# Tuning an antibody's loops against a YD repeat protein

The starting design is an antibody Fv, a heavy chain (HC) paired with a light chain (LC), and it has no well-defined position on its target. That target is a YD repeat-containing protein from Pseudomonadota, possibly a single domain of it. All structures and binding effects here are computed rather than measured.

Target: MSPRFFLSYTGVRLPLQLVEELPEATLRNRNTWFRAEYDAQGALIRVEKIVYGEVEMTHRYTYDSELRLQEAIVTFADEEPQIMRFSEASA

Starting antibody: VH: EVKLVESGGGLVQPGGSLKLSCATSGFTFSKSNMYWVRQNSEKRLEWVAFIRYKGRTKFYADIVKGRFTISRDNAKNTLYLQMSRLKSEDTAMYYCTREEEASPWDEINTIYMSDWGQGTLVTVSA VL: DIQMTQTTSSLSASLGDRVTISCRASQDIYKYLNWYQQKPDGTVKLLIFYADKLHSGVPSRFSGSGSGTDYSLTISNLEQEDIATYFCQQSLMEPMTFGGGTKLEIL

A model of the two together, with the target as the first chain:
Amino acid sequence: MSPRFFLSYTGVRLPLQLVEELPEATLRNRNTWFRAEYDAQGALIRVEKIVYGEVEMTHRYTYDSELRLQEAIVTFADEEPQIMRFSEASA
Amino acid sequence: EVKLVESGGGLVQPGGSLKLSCATSGFTFSKSNMYWVRQNSEKRLEWVAFIRYKGRTKFYADIVKGRFTISRDNAKNTLYLQMSRLKSEDTAMYYCTREEEASPWDEINTIYMSDWGQGTLVTVSA
Amino acid sequence: DIQMTQTTSSLSASLGDRVTISCRASQDIYKYLNWYQQKPDGTVKLLIFYADKLHSGVPSRFSGSGSGTDYSLTISNLEQEDIATYFCQQSLMEPMTFGGGTKLEIL
């Protein structure tokens, strides 16, 4: 699917709750924005935070067969990736 | 105790050059984005230049593009502004400013100049 | 470019007063708005970022509000040390631009 672009996110939950979608043509000269990639089911699989044209942070998301978040790999620029694993919902 | 100390200002003729320095301490310079901001005699503030903490990415105000160069030496904790082909309109107090290191967990990422130096005066006069 | 307007260039007030300083953007800036204080000696400090978030170490008598194109800085219980010029600044896009400033004097 084509990438989508956003101004920011809200909250502290993963996957990131991206807000204020931006047309690609408006990204020129913005100091901060987010690039989002989705799989064929529409689930968010990758987010890049762009600061002055450079990737500052990347999130990669993996989901289980029920489309629940299973793993997030968070890479902050110049640092080792952080891997977070999520327990299955008990419901 | 963040400290930013600008130097290198002075009186220069139109068409001349100056190099400003900003000595820093009290924070991790190599992880801070840095700015130059100037204030003219009418007290108007104008952003001049930006340099990312790694030093590769730079942005300039249109009015100074091609004439000013921002640079940094992370080993010396020093920010620079090389000014060339100076015009009377460049007369201003020049401030070195920094952006606090962002956290990847910040709810909203935004840009602000958390710390400012005392300024160094550049006067461009015939 | 986004123009930032502070219509009031100068205010006078008394100790203990509540004052409000206004700032208007030429377009929606989605709360990407900062407030700075410049003391008479030239010292500049960040007060407020993202329209209403208080920077660390800033007294709680300072507050910010607004959205869209209209923003305000409020100083409650005015103190002598609040004599300064106050600038708004948009951080949405380059070039980042400042308002013309509002000078606060105490009677």

Numbering runs sequentially along each chain. Antibody residues carry HC or LC, and other numbered residues are the target's. Each step mutates the parent, meaning the best design so far.

## Around the CDR loops

Would HC Y35F + HC Y53Q + LC S91I strengthen the antibody's grip? No, the predicted grip weakens. The mutations remove hydroxyls from CDR-H1 and CDR-L3 and trade a CDR-H2 ring for an amide. Neither design docks reliably, so contacts cannot say why.

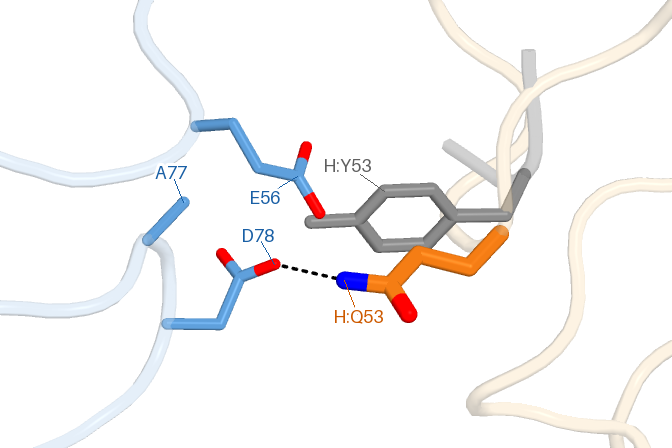
HC Y53Q near target Glu56, Ala77 and Asp78, with the old side chain gray, the new one orange and target residues blue. Only one of the repeated predictions is pictured each time, with dashes for its possible hydrogen bonds; some don't hold up in repeat predictions, and the text doesn't count them.

Is HC R52S + HC I108V + LC Y30L likely to harm binding? Yes, it is predicted to. Side chains shrink in CDR-H2, H3 and L1, and the antibody's placement stays too uncertain to explain the loss.

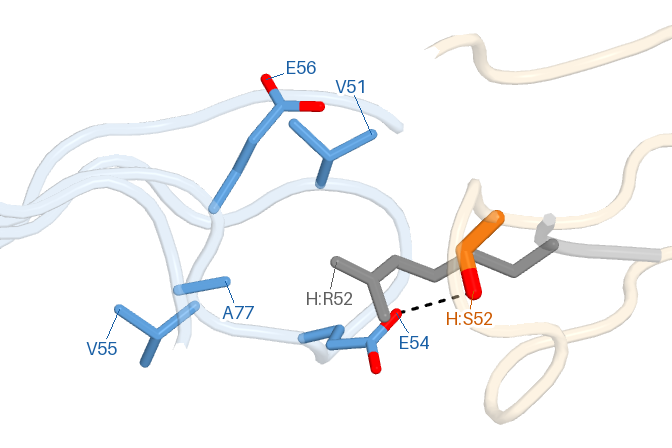
HC R52S near target Val51, Glu54 and Glu56.

Does HC D106P + LC Y32R bind tighter, looser or the same? About the same, by prediction. A rigid proline in CDR-H3 and a positive charge in CDR-L1 leave the antibody as unsettled as before.

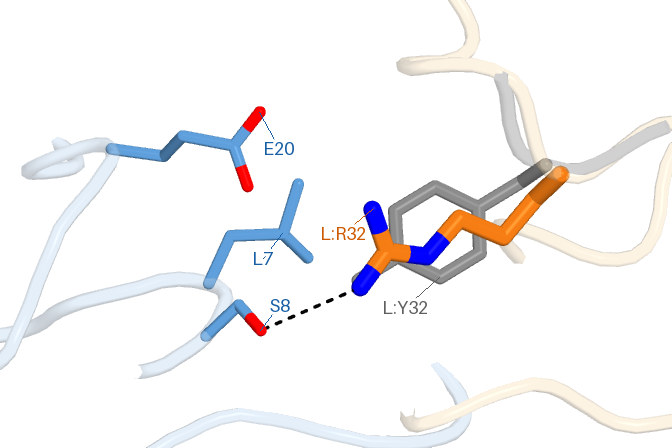
LC Y32R near target Leu7, Ser8 and Glu20.

If built, would HC E107L + LC Y32F beat the parent? Probably not, as they are predicted to be even. Contacts do appear: HC Leu107 in CDR-H3 rests against Tyr9 and Val12, its backbone hydrogen-bonding to Tyr9, while LC Phe32 meets Leu7. These mostly greasy contacts bring no clear gain, so the starting design remains the parent.

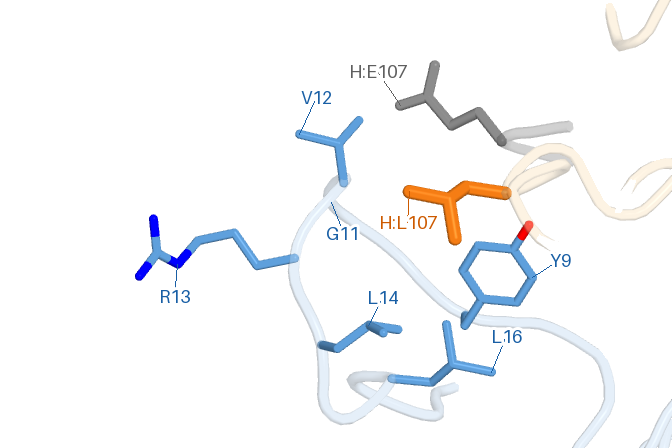
HC E107L near target Tyr9, Gly11 and Val12.

What does HC R52Y + HC Y53P do to predicted binding? Decline. CDR-H2 loses a charge and gains a backbone constraint, but with no dependable pose the cause is unclear.

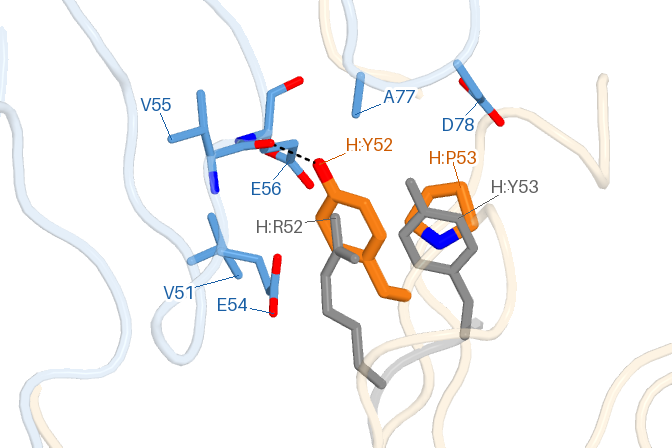
HC R52Y + HC Y53P near target Glu54, Glu56 and Ala77.

Would HC R52H + HC I111R tighten the hold? Yes, predicted binding is far stronger, and this becomes the parent. The previously unplaced antibody now settles on the target's strands. HC His52 in CDR-H2 lies against Glu54 and Glu56, hydrogen-bonding to the latter. HC Arg111 in CDR-H3 stretches along Asn31 and Val51 and hydrogen-bonds to Thr32, despite the like charge of nearby Lys49. Both can combine packing with hydrogen bonding, which plausibly suits this mixed surface, though their shares of the gain cannot be separated.

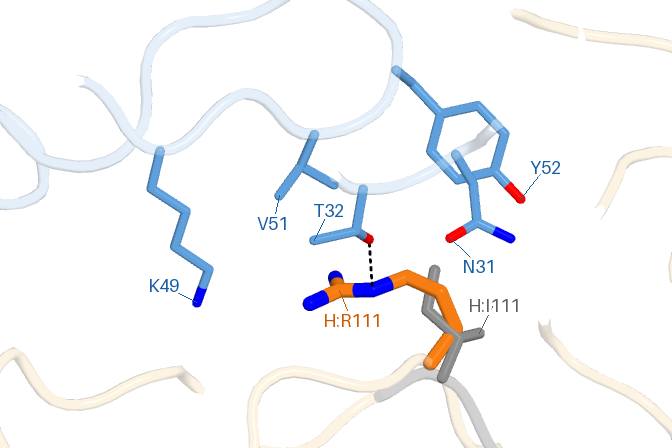
HC I111R near target Asn31, Thr32, Lys49 and Val51.

## CDR-H3 and its neighboring loops

Is HC P104Y + HC R111A likely to be harmful? Yes, severely so in the prediction, and the defined pose disappears. In CDR-H3, HC Pro104 had rested on Phe76, and tyrosine is bulkier with a freer backbone. Alanine is too short to reproduce the reach of HC Arg111. Either change could unseat the loop.

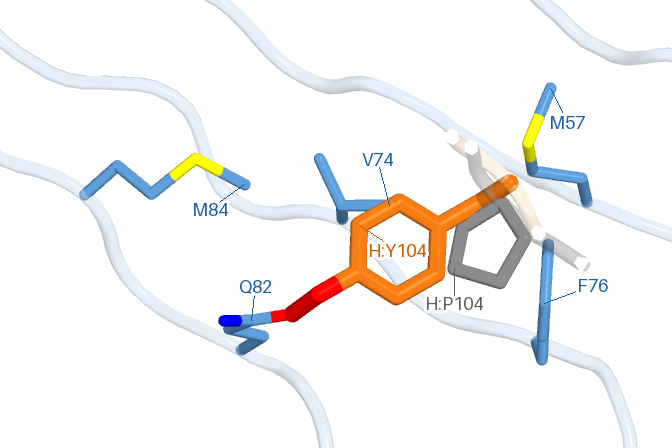
HC P104Y near target Val74, Phe76 and Met84.

Tighter, looser or the same for HC K31H + HC P104M? Looser, the model predicts. HC Met104 extends beyond Phe76 to Val74 and Gln82. But in CDR-H1, the salt bridge from HC Lys31 to Glu79 gives way to a histidine grazing Asp78, and HC Lys54 loses its bridge to Asp78. The extra packing may not repay the lost charge pairs.

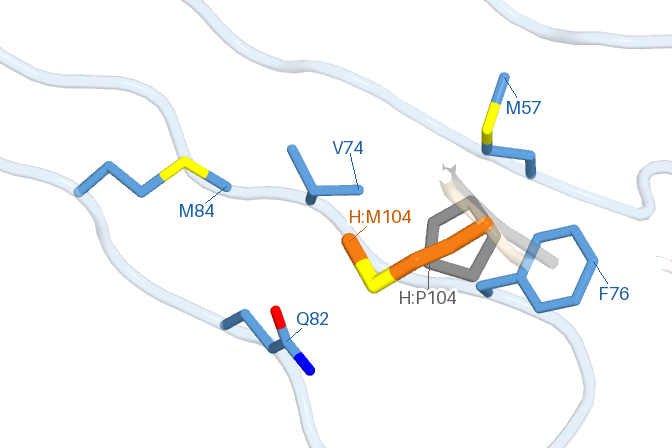
HC P104M near target Val74, Phe76 and Gln82.

Would an antibody carrying HC N33F + HC Y53R + LC L92D outdo the parent? Most likely yes: predicted binding improves, and all three mutations carry forward. In CDR-H1, HC position 33 trades a hydrogen bond to Glu56 for packing on Val51. HC Arg53 forms a salt bridge with Glu56, where tyrosine had only leaned on it and Ala77. In CDR-L3, LC position 92 leaves Leu7 to pair with Arg30. HC Arg111 also picks up Tyr52, and LC Met93 meets Arg30. Matching charge to opposite charge, and a ring to a greasy spot, probably explains the joint gain.

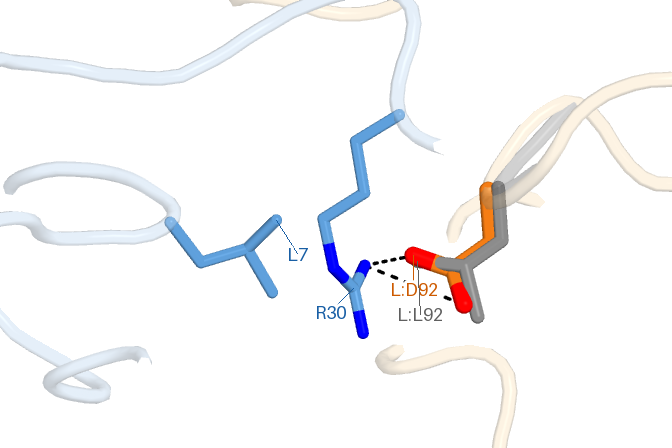
LC L92D near target Leu7 and Arg30.

What verdict describes the predicted effect of HC F33W + HC T57V + HC P104R? Decline. HC Trp33 keeps Val51 and adds Glu56, while HC Arg104 keeps Phe76 and bridges to Glu79. In CDR-H2, however, HC Val57 lacks the hydroxyl that bonded threonine to Glu54. CDR-H3 contacts also shift, with HC Trp105 gaining His59 and Phe76 and HC Arg111 leaving Tyr52. The lost hydrogen bond or the rearranged loop may outweigh the additions.

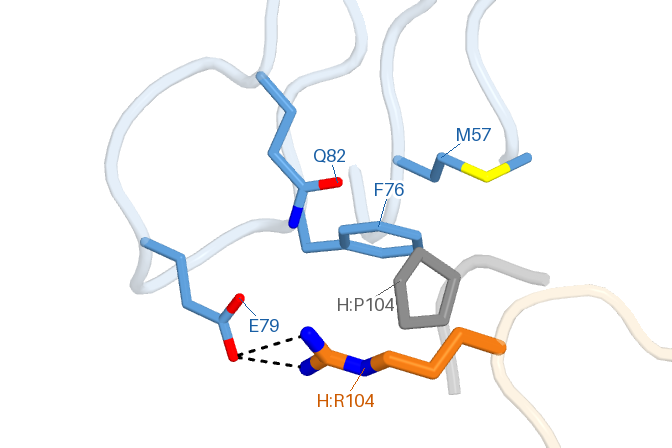
HC P104R near target Phe76 and Glu79.

Would HC W105Y + HC N109T strengthen binding? No, it is expected to weaken it. Both sit in CDR-H3. HC Trp105 covered Val74 and Met84, whereas the smaller tyrosine finds no lasting partner. HC Thr109 keeps Phe34 but loses asparagine's contact with Tyr9 and its hydrogen bond to Lys49. Both replacements seem to lack the necessary reach.

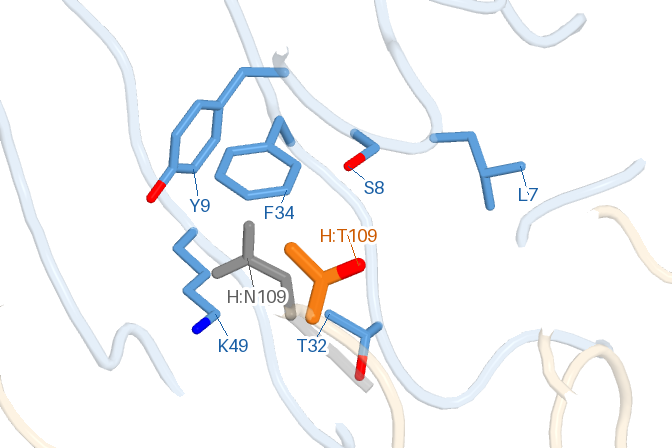
HC N109T near target Tyr9, Phe34 and Lys49.

Is HC N109Q + LC D92N likely to hurt? No, it is predicted to be neutral, and the parent stays. HC Gln109 preserves the hydrogen bond to Lys49 and the contact with Phe34. LC Asn92 still engages Arg30, through a hydrogen bond in place of the salt bridge. Keeping both polar partners may be why little changes.

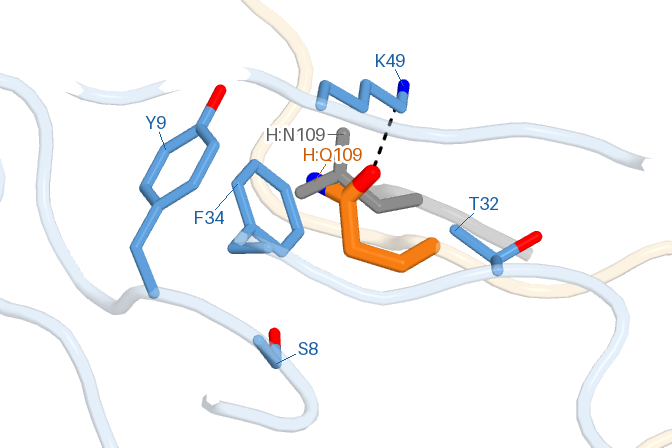
HC N109Q near target Ser8, Phe34 and Lys49.

What is the verdict on HC D106E + HC R111I: tighter, looser or the same? Much looser, by prediction. HC position 106 keeps its backbone hydrogen bond to Tyr9. HC Ile111 touches only Asn31, giving up Val51, Tyr52 and the bond to Thr32, and LC Glu94 loses its bond to Asn31. Arginine's removal is the likelier cause, even though it relieves the repulsion with Lys49.

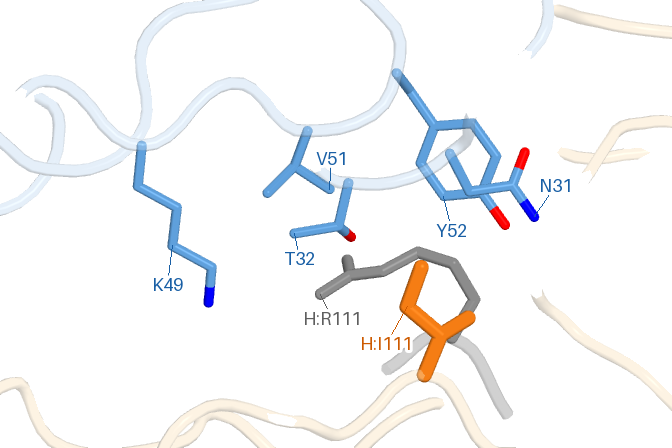
HC R111I near target Asn31, Thr32, Val51 and Tyr52.

## CDR-H2 and CDR-L3, with CDR-H3 alongside

If made, would HC R56D + HC F59Y beat the parent? Probably not, since the prediction has them level. HC position 56 goes from a salt bridge with Glu54 to a like charge beside it. HC Tyr59 keeps the ring contact with Tyr52 and adds a hydrogen bond to its backbone. These CDR-H2 changes may cancel, or both may matter little.

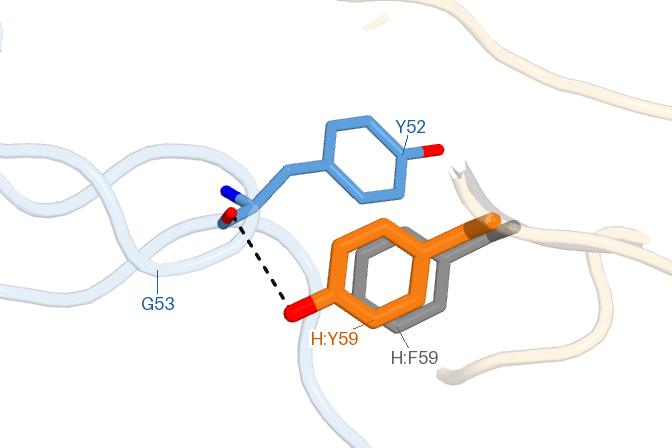
HC F59Y near target Tyr52 and Gly53.

How does HC S103D + LC E94T affect predicted binding? Improvement. This becomes the parent. HC position 103 in CDR-H3 goes from brushing Phe76 to no persistent contact. In CDR-L3, LC Thr94 retains glutamate's hydrogen bonding to Asn29 and Asn31, adds a backbone bond to Asn31, and lets go of Tyr52. HC Phe33 now packs against that tyrosine and HC Tyr35 hydrogen-bonds to it. The shorter side chain may let the heavy chain close in, though an indirect effect of HC Asp103 remains possible.

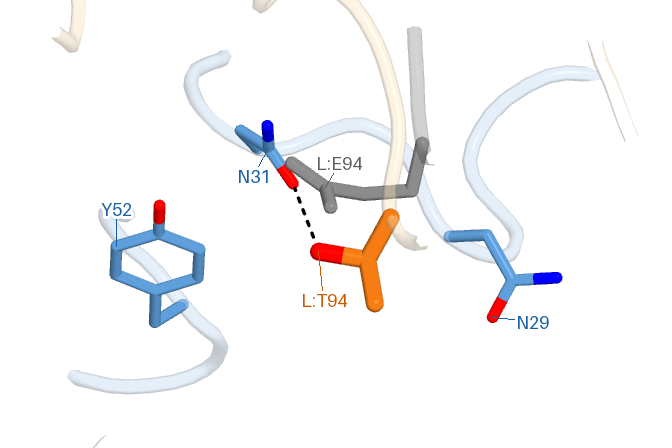
LC E94T near target Asn29, Asn31 and Tyr52.

Would HC P104F + HC D106E + LC M96L improve the grip? No, the modelled grip weakens. HC Phe104 spreads from Phe76 to Met57 and His59, and both it and HC Glu106 make backbone hydrogen bonds to Tyr9, which aspartate only skimmed. LC position 96 in CDR-L3 stays marginal to Asn31 and Tyr52. The contacts do not explain the drop, though proline may help hold CDR-H3 in shape.

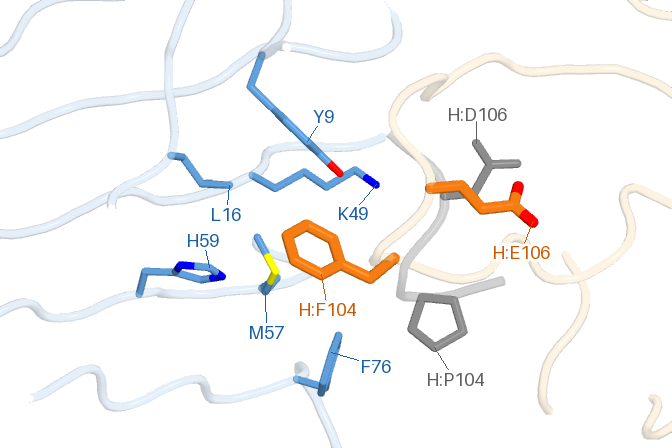
HC P104F + HC D106E near target Tyr9, Met57, His59 and Phe76.

Is HC E101R + LC M93L likely to harm binding? Yes, the prediction says so. HC Arg101 in CDR-H3 gains a salt bridge to Glu79 where glutamate had no steady partner. LC Leu93 keeps Arg30 but loses Asn29, perhaps because a branched chain follows that loop less well than methionine. An exposed salt bridge may offer little compensation.

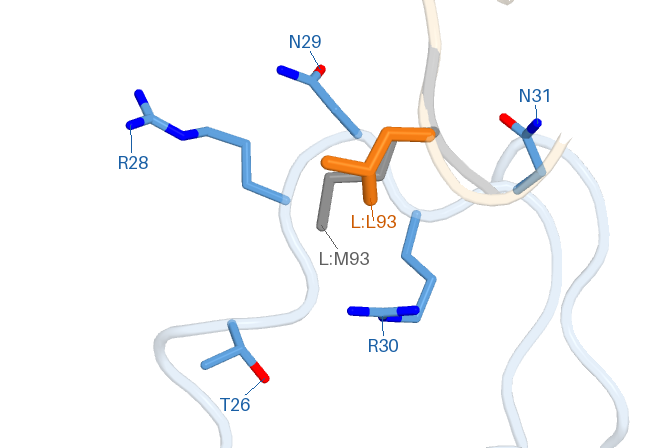
LC M93L near target Asn29 and Arg30.

Does LC Y30V + LC D92K + LC T94I come out tighter, looser or the same? Far looser, in the model. In CDR-L1, valine hardly reaches Leu7, on which tyrosine had rested. LC Lys92 faces Arg30 with a like charge, losing the salt bridge and a backbone bond to Asn31. LC Ile94 gains Tyr52 but drops its hydrogen bonds to Asn31, and LC Met93 slips off Arg30. Repulsion and lost polar contacts probably combine to loosen CDR-L3.

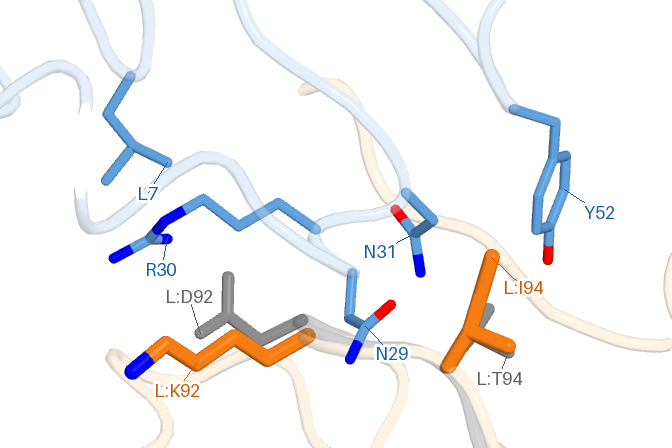
LC T94I + LC D92K near target Asn29, Arg30, Asn31 and Tyr52.

## What the target wants

The best design carries HC N33F + HC R52H + HC Y53R + HC S103D + HC I111R + LC L92D + LC E94T. It has a confidently modelled interface and is predicted to bind far better than the start.

Final antibody: VH: EVKLVESGGGLVQPGGSLKLSCATSGFTFSKSFMYWVRQNSEKRLEWVAFIHRKGRTKFYADIVKGRFTISRDNAKNTLYLQMSRLKSEDTAMYYCTREEEADPWDEINTRYMSDWGQGTLVTVSA VL: DIQMTQTTSSLSASLGDRVTISCRASQDIYKYLNWYQQKPDGTVKLLIFYADKLHSGVPSRFSGSGSGTDYSLTISNLEQEDIATYFCQQSDMTPMTFGGGTKLEIL

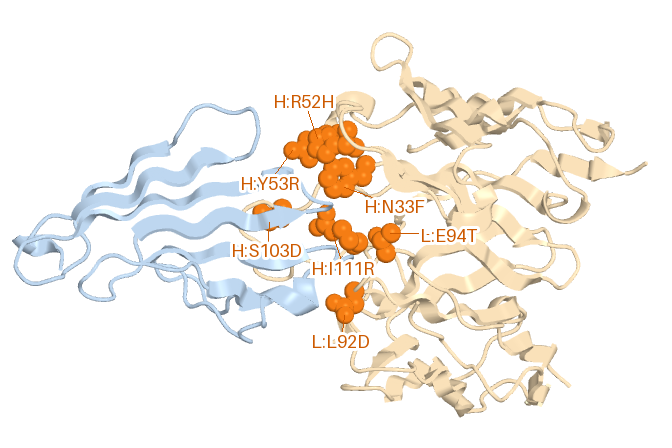
The final complex, with the target pale blue, the antibody pale orange and side chains that differ from the start as orange spheres.

Because every step combines mutations, preferences at single positions are inferences. The predictions favor aromatic side chains at HC 33, 35, 50 and 59 around Tyr52, with the long HC Arg111 lying across Val51 and Tyr52. Acidic Glu54 and Glu56 suit hydrogen-bond donors and positive charge, supplied by HC His52, Arg53 and Thr57. HC Arg56 joins them but appears replaceable.

In CDR-H3, the predictions favor proline at HC 104 against Phe76, tryptophan at HC 105 over Met84, and an amide at HC 109 for Lys49. On the light chain, they favor rings at LC 30 and 32 against Leu7. The loop from Asn29 to Asn31 suits aspartate or asparagine at LC 92, methionine at LC 93 and a small polar threonine at LC 94.

The predictions argue against shortening HC Arg111, replacing HC Pro104 with something bulkier, placing positive charge opposite Arg30, or trading established hydrogen bonds for more greasy contact.